# Reading the interface of a minibinder for yeast YML079W

The starting design is a helical minibinder of 76 residues that lays its first two helices against YML079W, an uncharacterized protein from Saccharomyces cerevisiae.

Target: MSANVQEAANAAIEPASFVKVPMPEPPSSLQQLINDWQLIKHREGGYFKETDRSPYTMEVEKPVNGGSGNTEMVTRNQSTLIYYLLTPDSPIGKFHKNINRIIHILQRGKGQYVLVYPDGQVKSFKVGFDYKNGEVSQWVVPGGVFKASFLLPNEEFDNGFLISEVVVPGFDFEDHTFLKGEDELKHLVGPEKAAELAFLA

Starting design: GEPVDPNDPEAVKQALRETYAALRRSLALRRAGTLGEGERKALIKLIEKLQDRAEYLQDLLTEEEQAEVRRTSQQQ

Predicted starting complex, target first:
Amino acid sequence: MSANVQEAANAAIEPASFVKVPMPEPPSSLQQLINDWQLIKHREGGYFKETDRSPYTMEVEKPVNGGSGNTEMVTRNQSTLIYYLLTPDSPIGKFHKNINRIIHILQRGKGQYVLVYPDGQVKSFKVGFDYKNGEVSQWVVPGGVFKASFLLPNEEFDNGFLISEVVVPGFDFEDHTFLKGEDELKHLVGPEKAAELAFLA
Amino acid sequence: GEPVDPNDPEAVKQALRETYAALRRSLALRRAGTLGEGERKALIKLIEKLQDRAEYLQDLLTEEEQAEVRRTSQQQ
Repeated sequence: MSANVQEAANAAIEPASFVKVPMPEPPSSLQQLINDWQLIKHREGGYFKETDRSPYTMEVEKPVNGGSGNTEMVTRNQSTLIYYLLTPDSPIGKFHKNINRIIHILQRGKGQYVLVYPDGQVKSFKVGFDYKNGEVSQWVVPGGVFKASFLLPNEEFDNGFLISEVVVPGFDFEDHTFLKGEDELKHLVGPEKAAELAFLA
Repeated sequence: GEPVDPNDPEAVKQALRETYAALRRSLALRRAGTLGEGERKALIKLIEKLQDRAEYLQDLLTEEEQAEVRRTSQQQ
């Protein structure tokens, strides 16, 4: 039986103390990894490094005006690949969305994802290799869906959470949008759910 | 980057286009792996600063204005 986002039961959102109040520094083992892999601090939180960008390109349709329905053709690399890491000093990946779907693959550790769909539906699931207890290790976030993540305590990776992300068509900054504060979140999910999710905005 | 008038949407859109272009160039240079340690560290700091700037500029624009920045194939 394979685990996927459609089958994942909603997990309670109960962030650990170092998610609520991040530590000043990562554990030494995770700091060593950041240094050795030359990871860059990401503005949404965590650390990342793009490890591949396909030299082959493709043409894709992209919307040009809000509400107009018009599209234009843009050139993108066929695919891109990154590592993305959460640590106790940077334990939150803040809400953002991409025009394109993003494939996620667990590498080490444990985390939790929260998805907010355009219709206001919220799903949350735990990430790890314990499939018997509902953890998923591969998941796809559809384009246009806001995603956020937070670190779960774990001994196996010194409280780290490392994943790979594959984007097809490949990532471009033009395709990425941050959630514009708690007001946008309230409009999407209502005031009670927005208050619950505010630590991710 | 230079200060931009936050109430001038055309100036903000242009600043965002330039910021994206700088990010693309900086990340490509990093992938090439040709820099010494001091230059690499400086490049990483620049990338972080450019990300801050992109987020700031994106927040100043309406959805329609952001879509106009996203029309890169017509501007190549």

From helix 1, Y20, L23 and L27 gather around target F173, while R24 pairs with target D172 and E174, and R31 with target E50. From helix 2, I44, I47 and E48 cover target I40, and E48, Q51 and Q58 hydrogen-bond to the target's backbone. Every structure and every change in binding described here is computed, not measured.

## Q51W and S73I

What happens to predicted affinity when Q51W and S73I enter the binder?

Result: It probably falls. Binder Q51 hydrogen-bonds to the backbone of target K41. Tryptophan gives up that bond, bonds to target H42 and spreads toward F173 and H176, while binder I73 meets target T75. More contact need not mean a better fit, and the starting design remains the running best.

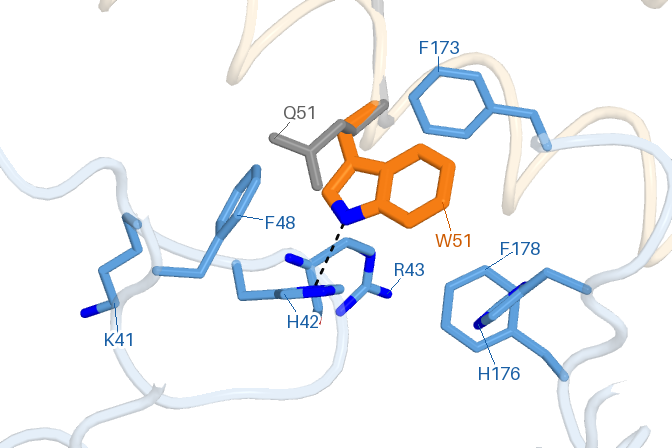
Q51W, with the old side chain gray, the new one orange, and target residues including K41, H42 and F173 blue. Each close-up shows one of several predicted models, with close polar atoms joined by dashes; the text follows the consensus of the predictions, so the two can differ.

## L27M and R40M

Should we expect L27M and R40M to leave binding intact, or change it?

Result: They change predicted binding greatly, for the better. Binder M27 keeps leucine's contact with target F173 and also reaches F48. Binder M40 only grazes target Q38, where arginine rested, and binder I44 now settles against it. Flexible methionine may suit the aromatic patch, or shedding arginine's charge may help. Both mutations carry forward.

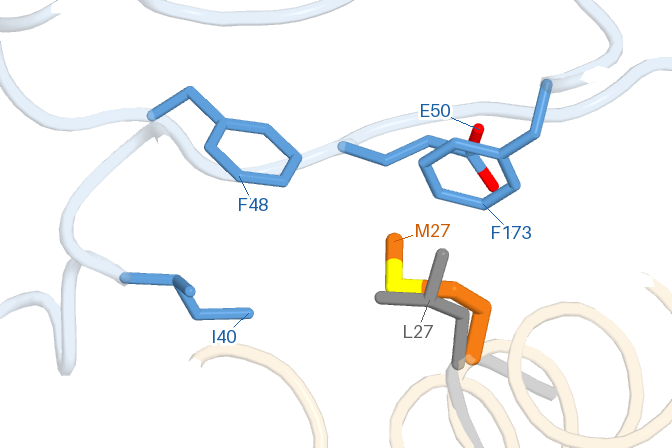
L27M among target I40, F48, E50 and F173.

## R70N and Q74P

What do R70N and Q74P do to predicted affinity?

Result: They lower it slightly. Binder N70 loses arginine's contact with target I99 but touches K62 and hydrogen-bonds to E174. Binder P74 has no lasting partner, and Q51 loses its bond to the backbone of target R43. Proline may restrict the tail, though neither mutation is tested alone.

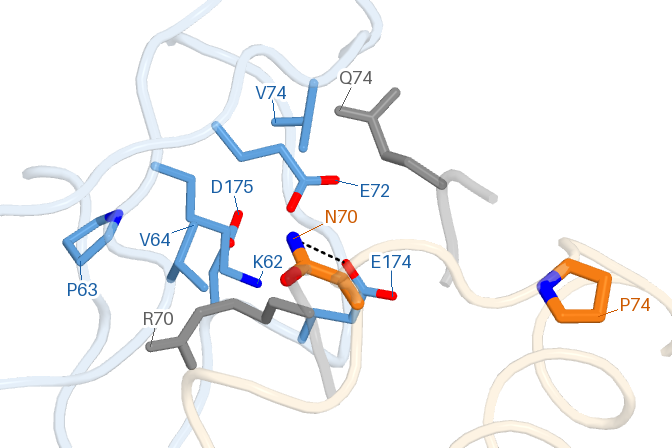
R70N and Q74P near target K62, V74 and E174.

## L61Y and E68Y

In the model, do L61Y and E68Y tighten or loosen the complex?

Result: They loosen it severely. Beforehand, binder L61 bonds through its backbone to target K180, and binder E68 has no regular partner. With two bulky tyrosines the binder cannot be placed reliably, so there are no new contacts to explain the loss.

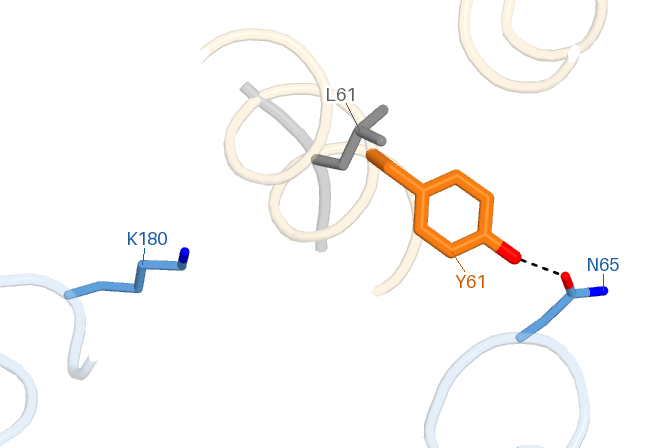
L61Y with target N65 and K180.

## Q51M and Q74S

What happens to computed affinity when Q51M and Q74S are introduced?

Result: It rises. Binder M51 trades glutamine's bonds to the backbone of target K41 and R43 for contact with the rings of H42 and F48, plausible company for a nonpolar chain. Binder S74 drops a faint contact with target M73, and binder R71 gains a salt bridge to target D172. The pair joins the running best, with the credit undivided.

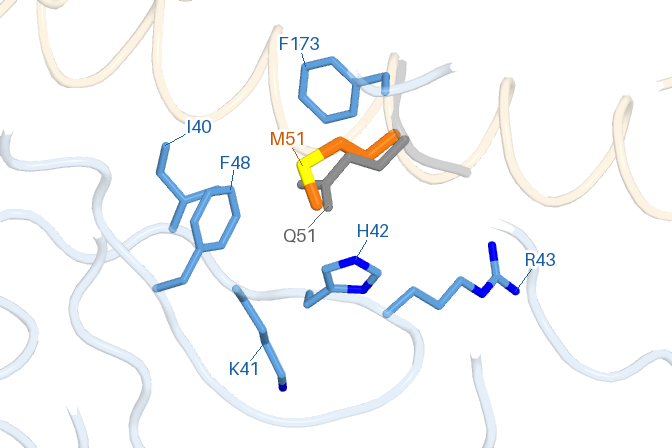
Q51M beside target K41, H42, R43 and F48.

## R30H and M51Q

Should we expect binding to change with R30H and M51Q?

Result: Yes, it is predicted to improve slightly. Binder H30 keeps arginine's bond to the backbone of target Q38 and its contacts with I40 and K49. Being mostly neutral, histidine may ease repulsion from that lysine. Meanwhile binder Q51 recovers its bonds to the backbone of target K41 and R43. Both mutations carry forward.

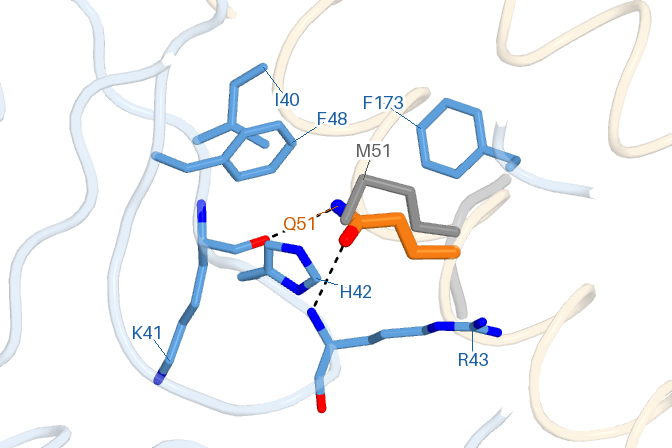
M51Q beside target K41, H42, R43 and F48.

## L23Y and R71K

What do L23Y and R71K do to modelled affinity?

Result: They leave it about unchanged. Binder Y23 lies against target F173 as leucine does, although binder M27 loses touch with that ring. Binder K71 engages target V64 and E72, where arginine only skims V74 and E174. Gains and losses may cancel, and the running best stands.

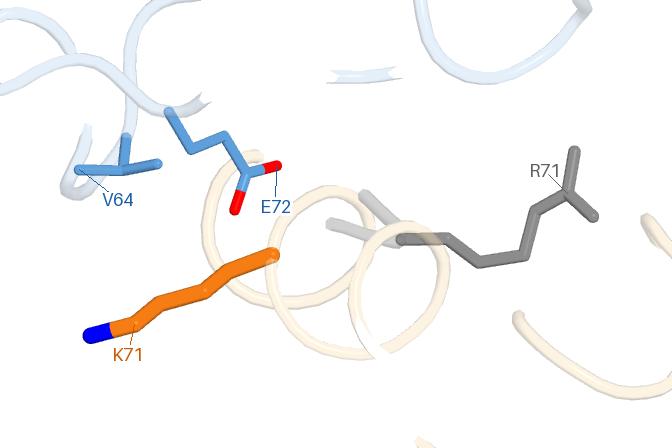
R71K near target V64 and E72, with the old binder overlaid on the new pose.

## I47R and E48Q

Do I47R and E48Q tighten or loosen the modelled complex?

Result: They loosen it greatly. Binder I47 and E48 both cover target I40, and E48 bonds to the backbone of target K41. In the variant, R47 hardly reaches target I40, Q48 bonds to target R43 instead, and the binder shifts. A charge on this nonpolar patch is a likely cost, though either mutation could contribute.

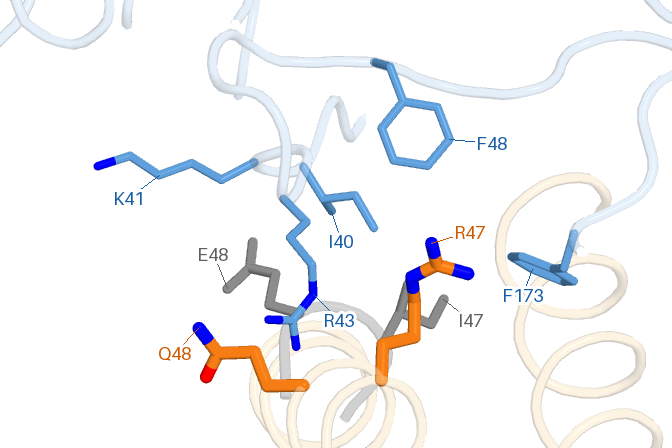
I47R and E48Q around target I40, K41 and R43.

## L23R and H30Q

What happens to predicted affinity with L23R and H30Q?

Result: It falls sharply. Binder R23 still meets target F173, but brings a charge where leucine was nonpolar. Binder Q30 keeps the bond to target Q38 yet loses histidine's contacts with I40 and K49, and binder M27 lets go of target I40 and F173. Together, the mutations appear to disrupt the hydrophobic centre.

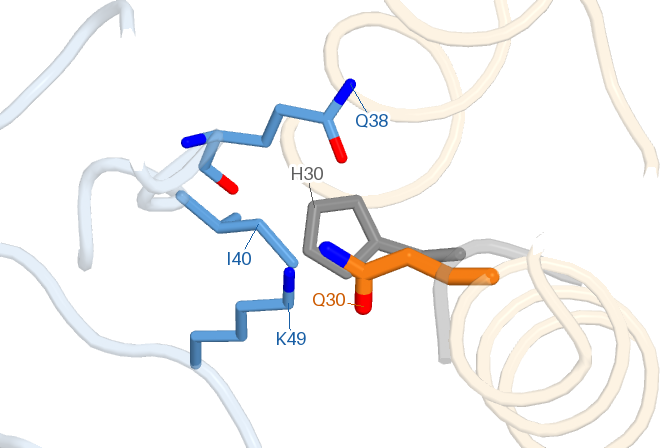
H30Q with target Q38, I40 and K49.

## E55S and Q66L

Should we expect E55S and Q66L to leave binding intact?

Result: Yes, predicted binding is much the same. Binder S55 still touches target R43 but loses glutamate's contact with F178 and salt bridge to K94. Binder L66 makes no lasting contact, replacing a glutamine that made little. The bridge looks dispensable, although new contacts from the tail may compensate.

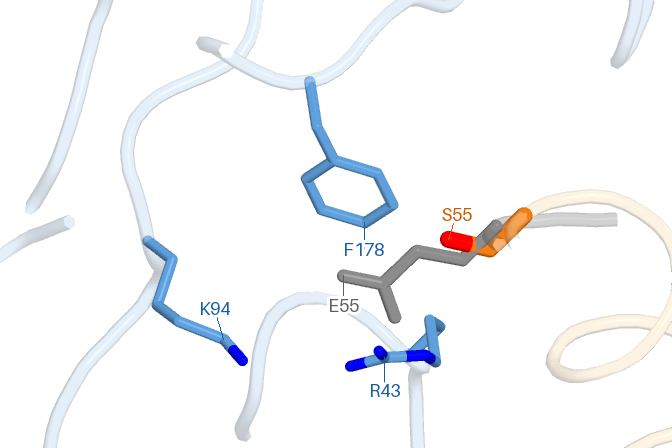
E55S near target R43, K94 and F178.

## Y20F and R70N

What do Y20F and R70N do to computed affinity?

Result: They leave it roughly where it was. Binder F20 rests on target F173 and E174 just as tyrosine does, suggesting that the hydroxyl adds little. Binder N70 gives up target I99 and bonds to the backbone of E174.

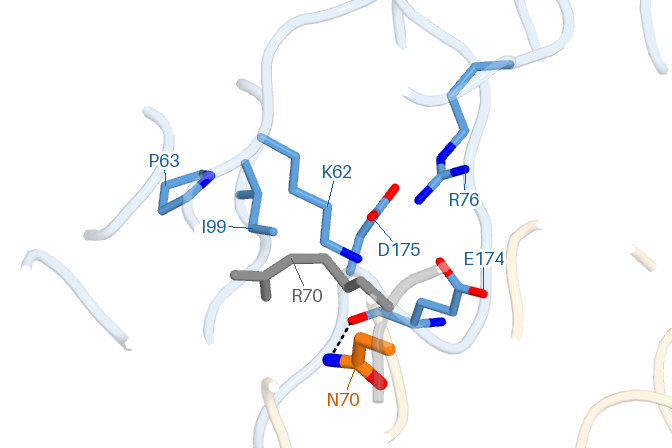
R70N near target I99, E174 and D175.

## Q58S and E63P

In the model, do Q58S and E63P tighten or loosen the complex?

Result: Neither, to any clear degree. The shorter S58 loses the binder's bond to the backbone of target H176, and P63 cannot keep the salt bridge to target K97. A new bridge from binder D59 to target K180 may offset this, or these polar links may simply be worth little.

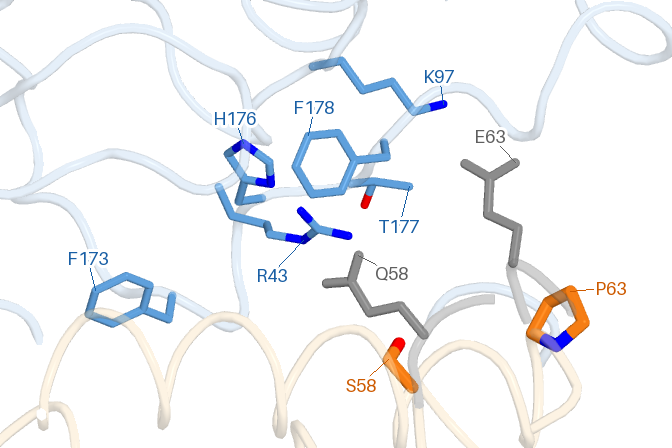
Q58S and E63P with target K97, H176 and F178.

## M27T and E68N

What happens to modelled affinity when M27T and E68N are introduced?

Result: It holds about steady. Binder T27 retains target F173 but falls short of I40 and F48. Binder N68 hydrogen-bonds to target V64 and N65, where glutamate only leans on N65. Methionine's reach thus seems unnecessary, at least alongside these added bonds.

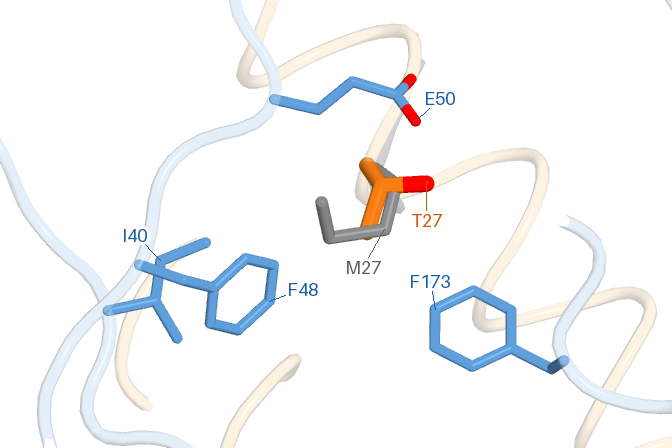
M27T among target I40, F48, E50 and F173.

## A54Y and Q58D

Should we expect A54Y and Q58D to preserve binding, or change it?

Result: They roughly preserve predicted binding. Binder Y54 brushes target F173 and E174, which alanine does not steadily contact, and binder D58 loses the bond to target H176. The binder shifts: its R24 loses both salt bridges while its Y20 bonds to target D172, perhaps in compensation.

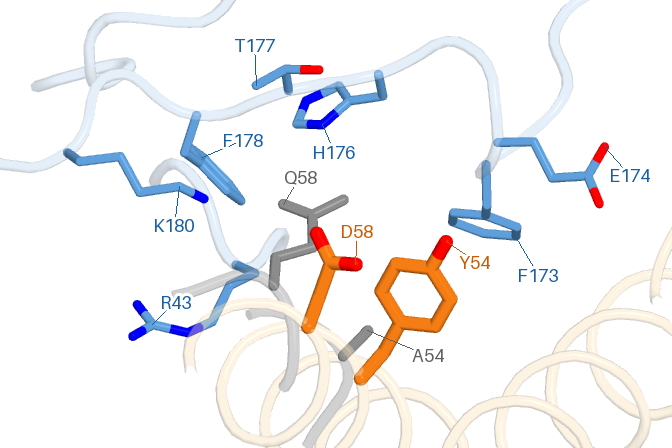
A54Y and Q58D near target F173, E174, H176 and K180.

## R31W and Q66S

What do R31W and Q66S do to predicted affinity?

Result: They lower it. Binder R31 lies along the target strand from E50 to R53, forming a salt bridge with E50. Tryptophan holds only target T51 and D52, despite adding a bond to the backbone of T51. Since binder S66 gives up only faint contacts, the lost bridge is a plausible cause, though bonds to target H176 and K180 also disappear.

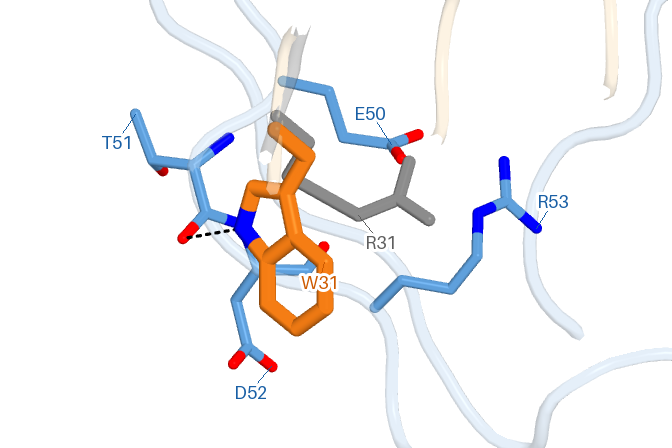
R31W along target E50, T51, D52 and R53.

## M27V and Q76Y

Do M27V and Q76Y tighten or loosen the computed complex?

Result: Neither; it is essentially as tight as before. Binder V27 keeps target F173 and exchanges I40 and F48 for E50, while Y76 at the binder's tip settles on target T75. As with threonine, a shorter side chain that still meets F173 appears adequate.

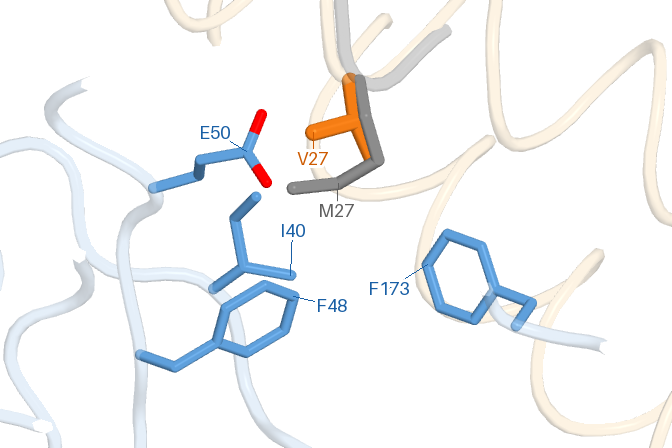
M27V among target I40, F48, E50 and F173.

## L50V and E63P

What happens to predicted affinity with L50V and E63P?

Result: It scarcely moves. Neither leucine nor valine at binder position 50 holds on to the target. Binder P63 again removes the salt bridge to target K97, strengthening the inference that this pairing contributes little.

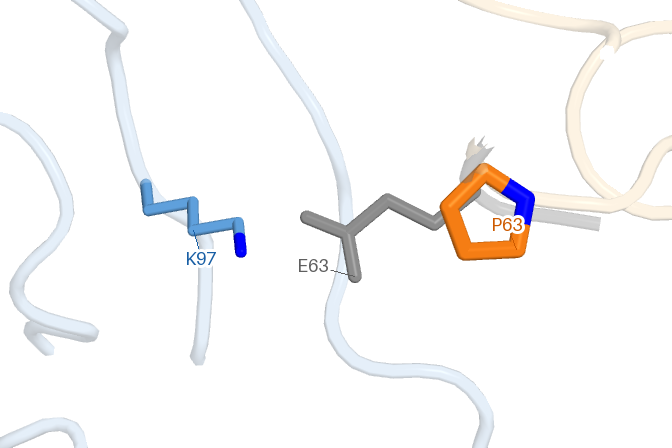
E63P with target K97.

## E55D and A67S

Should we expect E55D and A67S to leave binding intact, or change it?

Result: They leave modelled binding largely intact. Binder D55, one carbon shorter than glutamate, keeps target F178 but loses R43 and the bridge to K94. Binder S67 bonds to the backbone of target N65, a residue that alanine only grazes. The exchange brings no evident advantage.

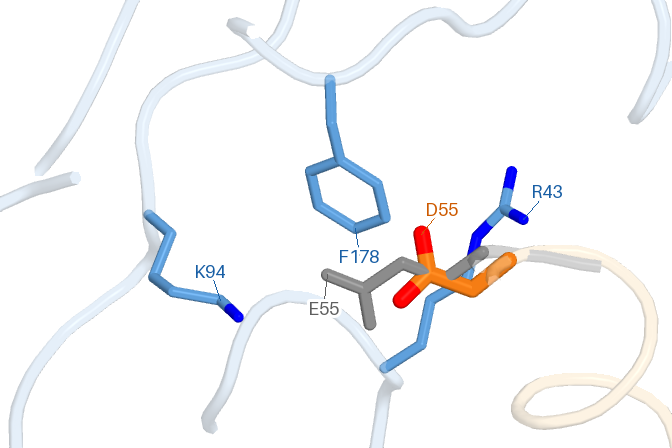
E55D near target R43, K94 and F178.

## E55D and Q58S

What do E55D and Q58S do to computed affinity?

Result: They leave it about unchanged. Here binder D55 forms a salt bridge with target R43 in place of K94, and binder S58 loses the bond to target H176. This polar region seems to accept several arrangements, perhaps because water competes for its bonds anyway.

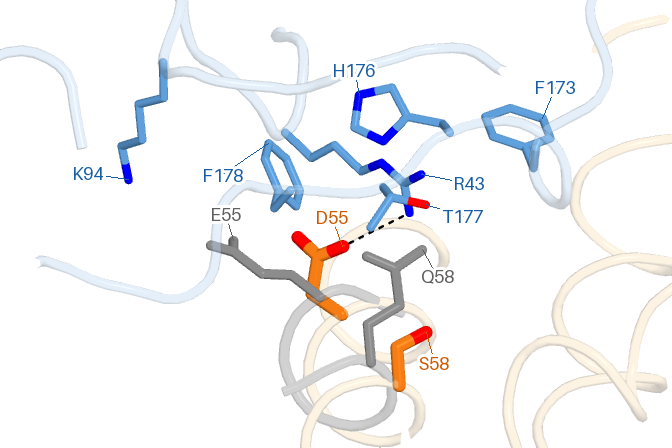
E55D and Q58S near target R43, K94, H176 and F178.

## The overall best: L27M, R30H, R40M and Q74S

The best design is the running best established by R30H and M51Q, with position 51 back at its original glutamine. It is predicted to bind far better than the start, and its interface is modelled with confidence.

Final design: GEPVDPNDPEAVKQALRETYAALRRSMALHRAGTLGEGEMKALIKLIEKLQDRAEYLQDLLTEEEQAEVRRTSSQQ

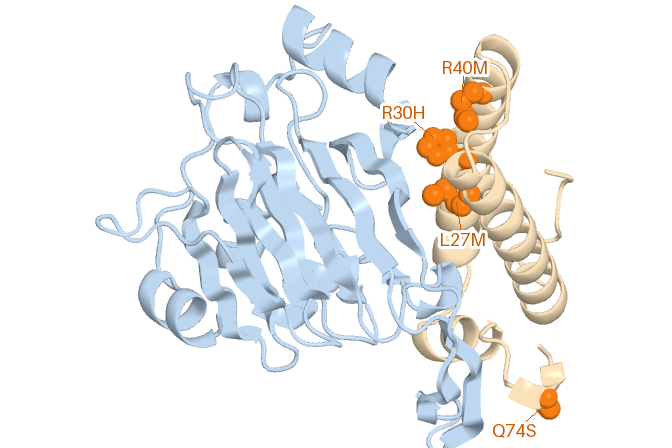
The final complex, with the target pale blue, the binder pale orange and side chains that differ from the start as orange spheres.

## What does this target want from a binder?

The predictions favor mostly nonpolar cover over target I40, F48 and F173, supplied by binder positions 20, 23, 27, 44 and 47. Tyrosine or phenylalanine serves at 20, leucine or tyrosine at 23, and isoleucine at 44 and 47. Methionines at 27 and 40 together bring the largest predicted gain, although variants with valine or threonine at 27 fare about as well.

Around this centre, the favored binder has H30 beside target K49, R31 paired with target E50, and E48 and Q51 bonding to the backbone of target K41. Methionine is also workable at 51, whereas tryptophan is doubtful. Binder positions 55, 58 and 63 tolerate losing their polar links, and extra tail contacts seldom bring a predicted gain.

The predictions argue against arginine at binder position 23 or 47, tryptophan at 31, and tyrosines at 61 and 68 together. Each warning comes from paired mutations, so blame on any single residue remains an inference.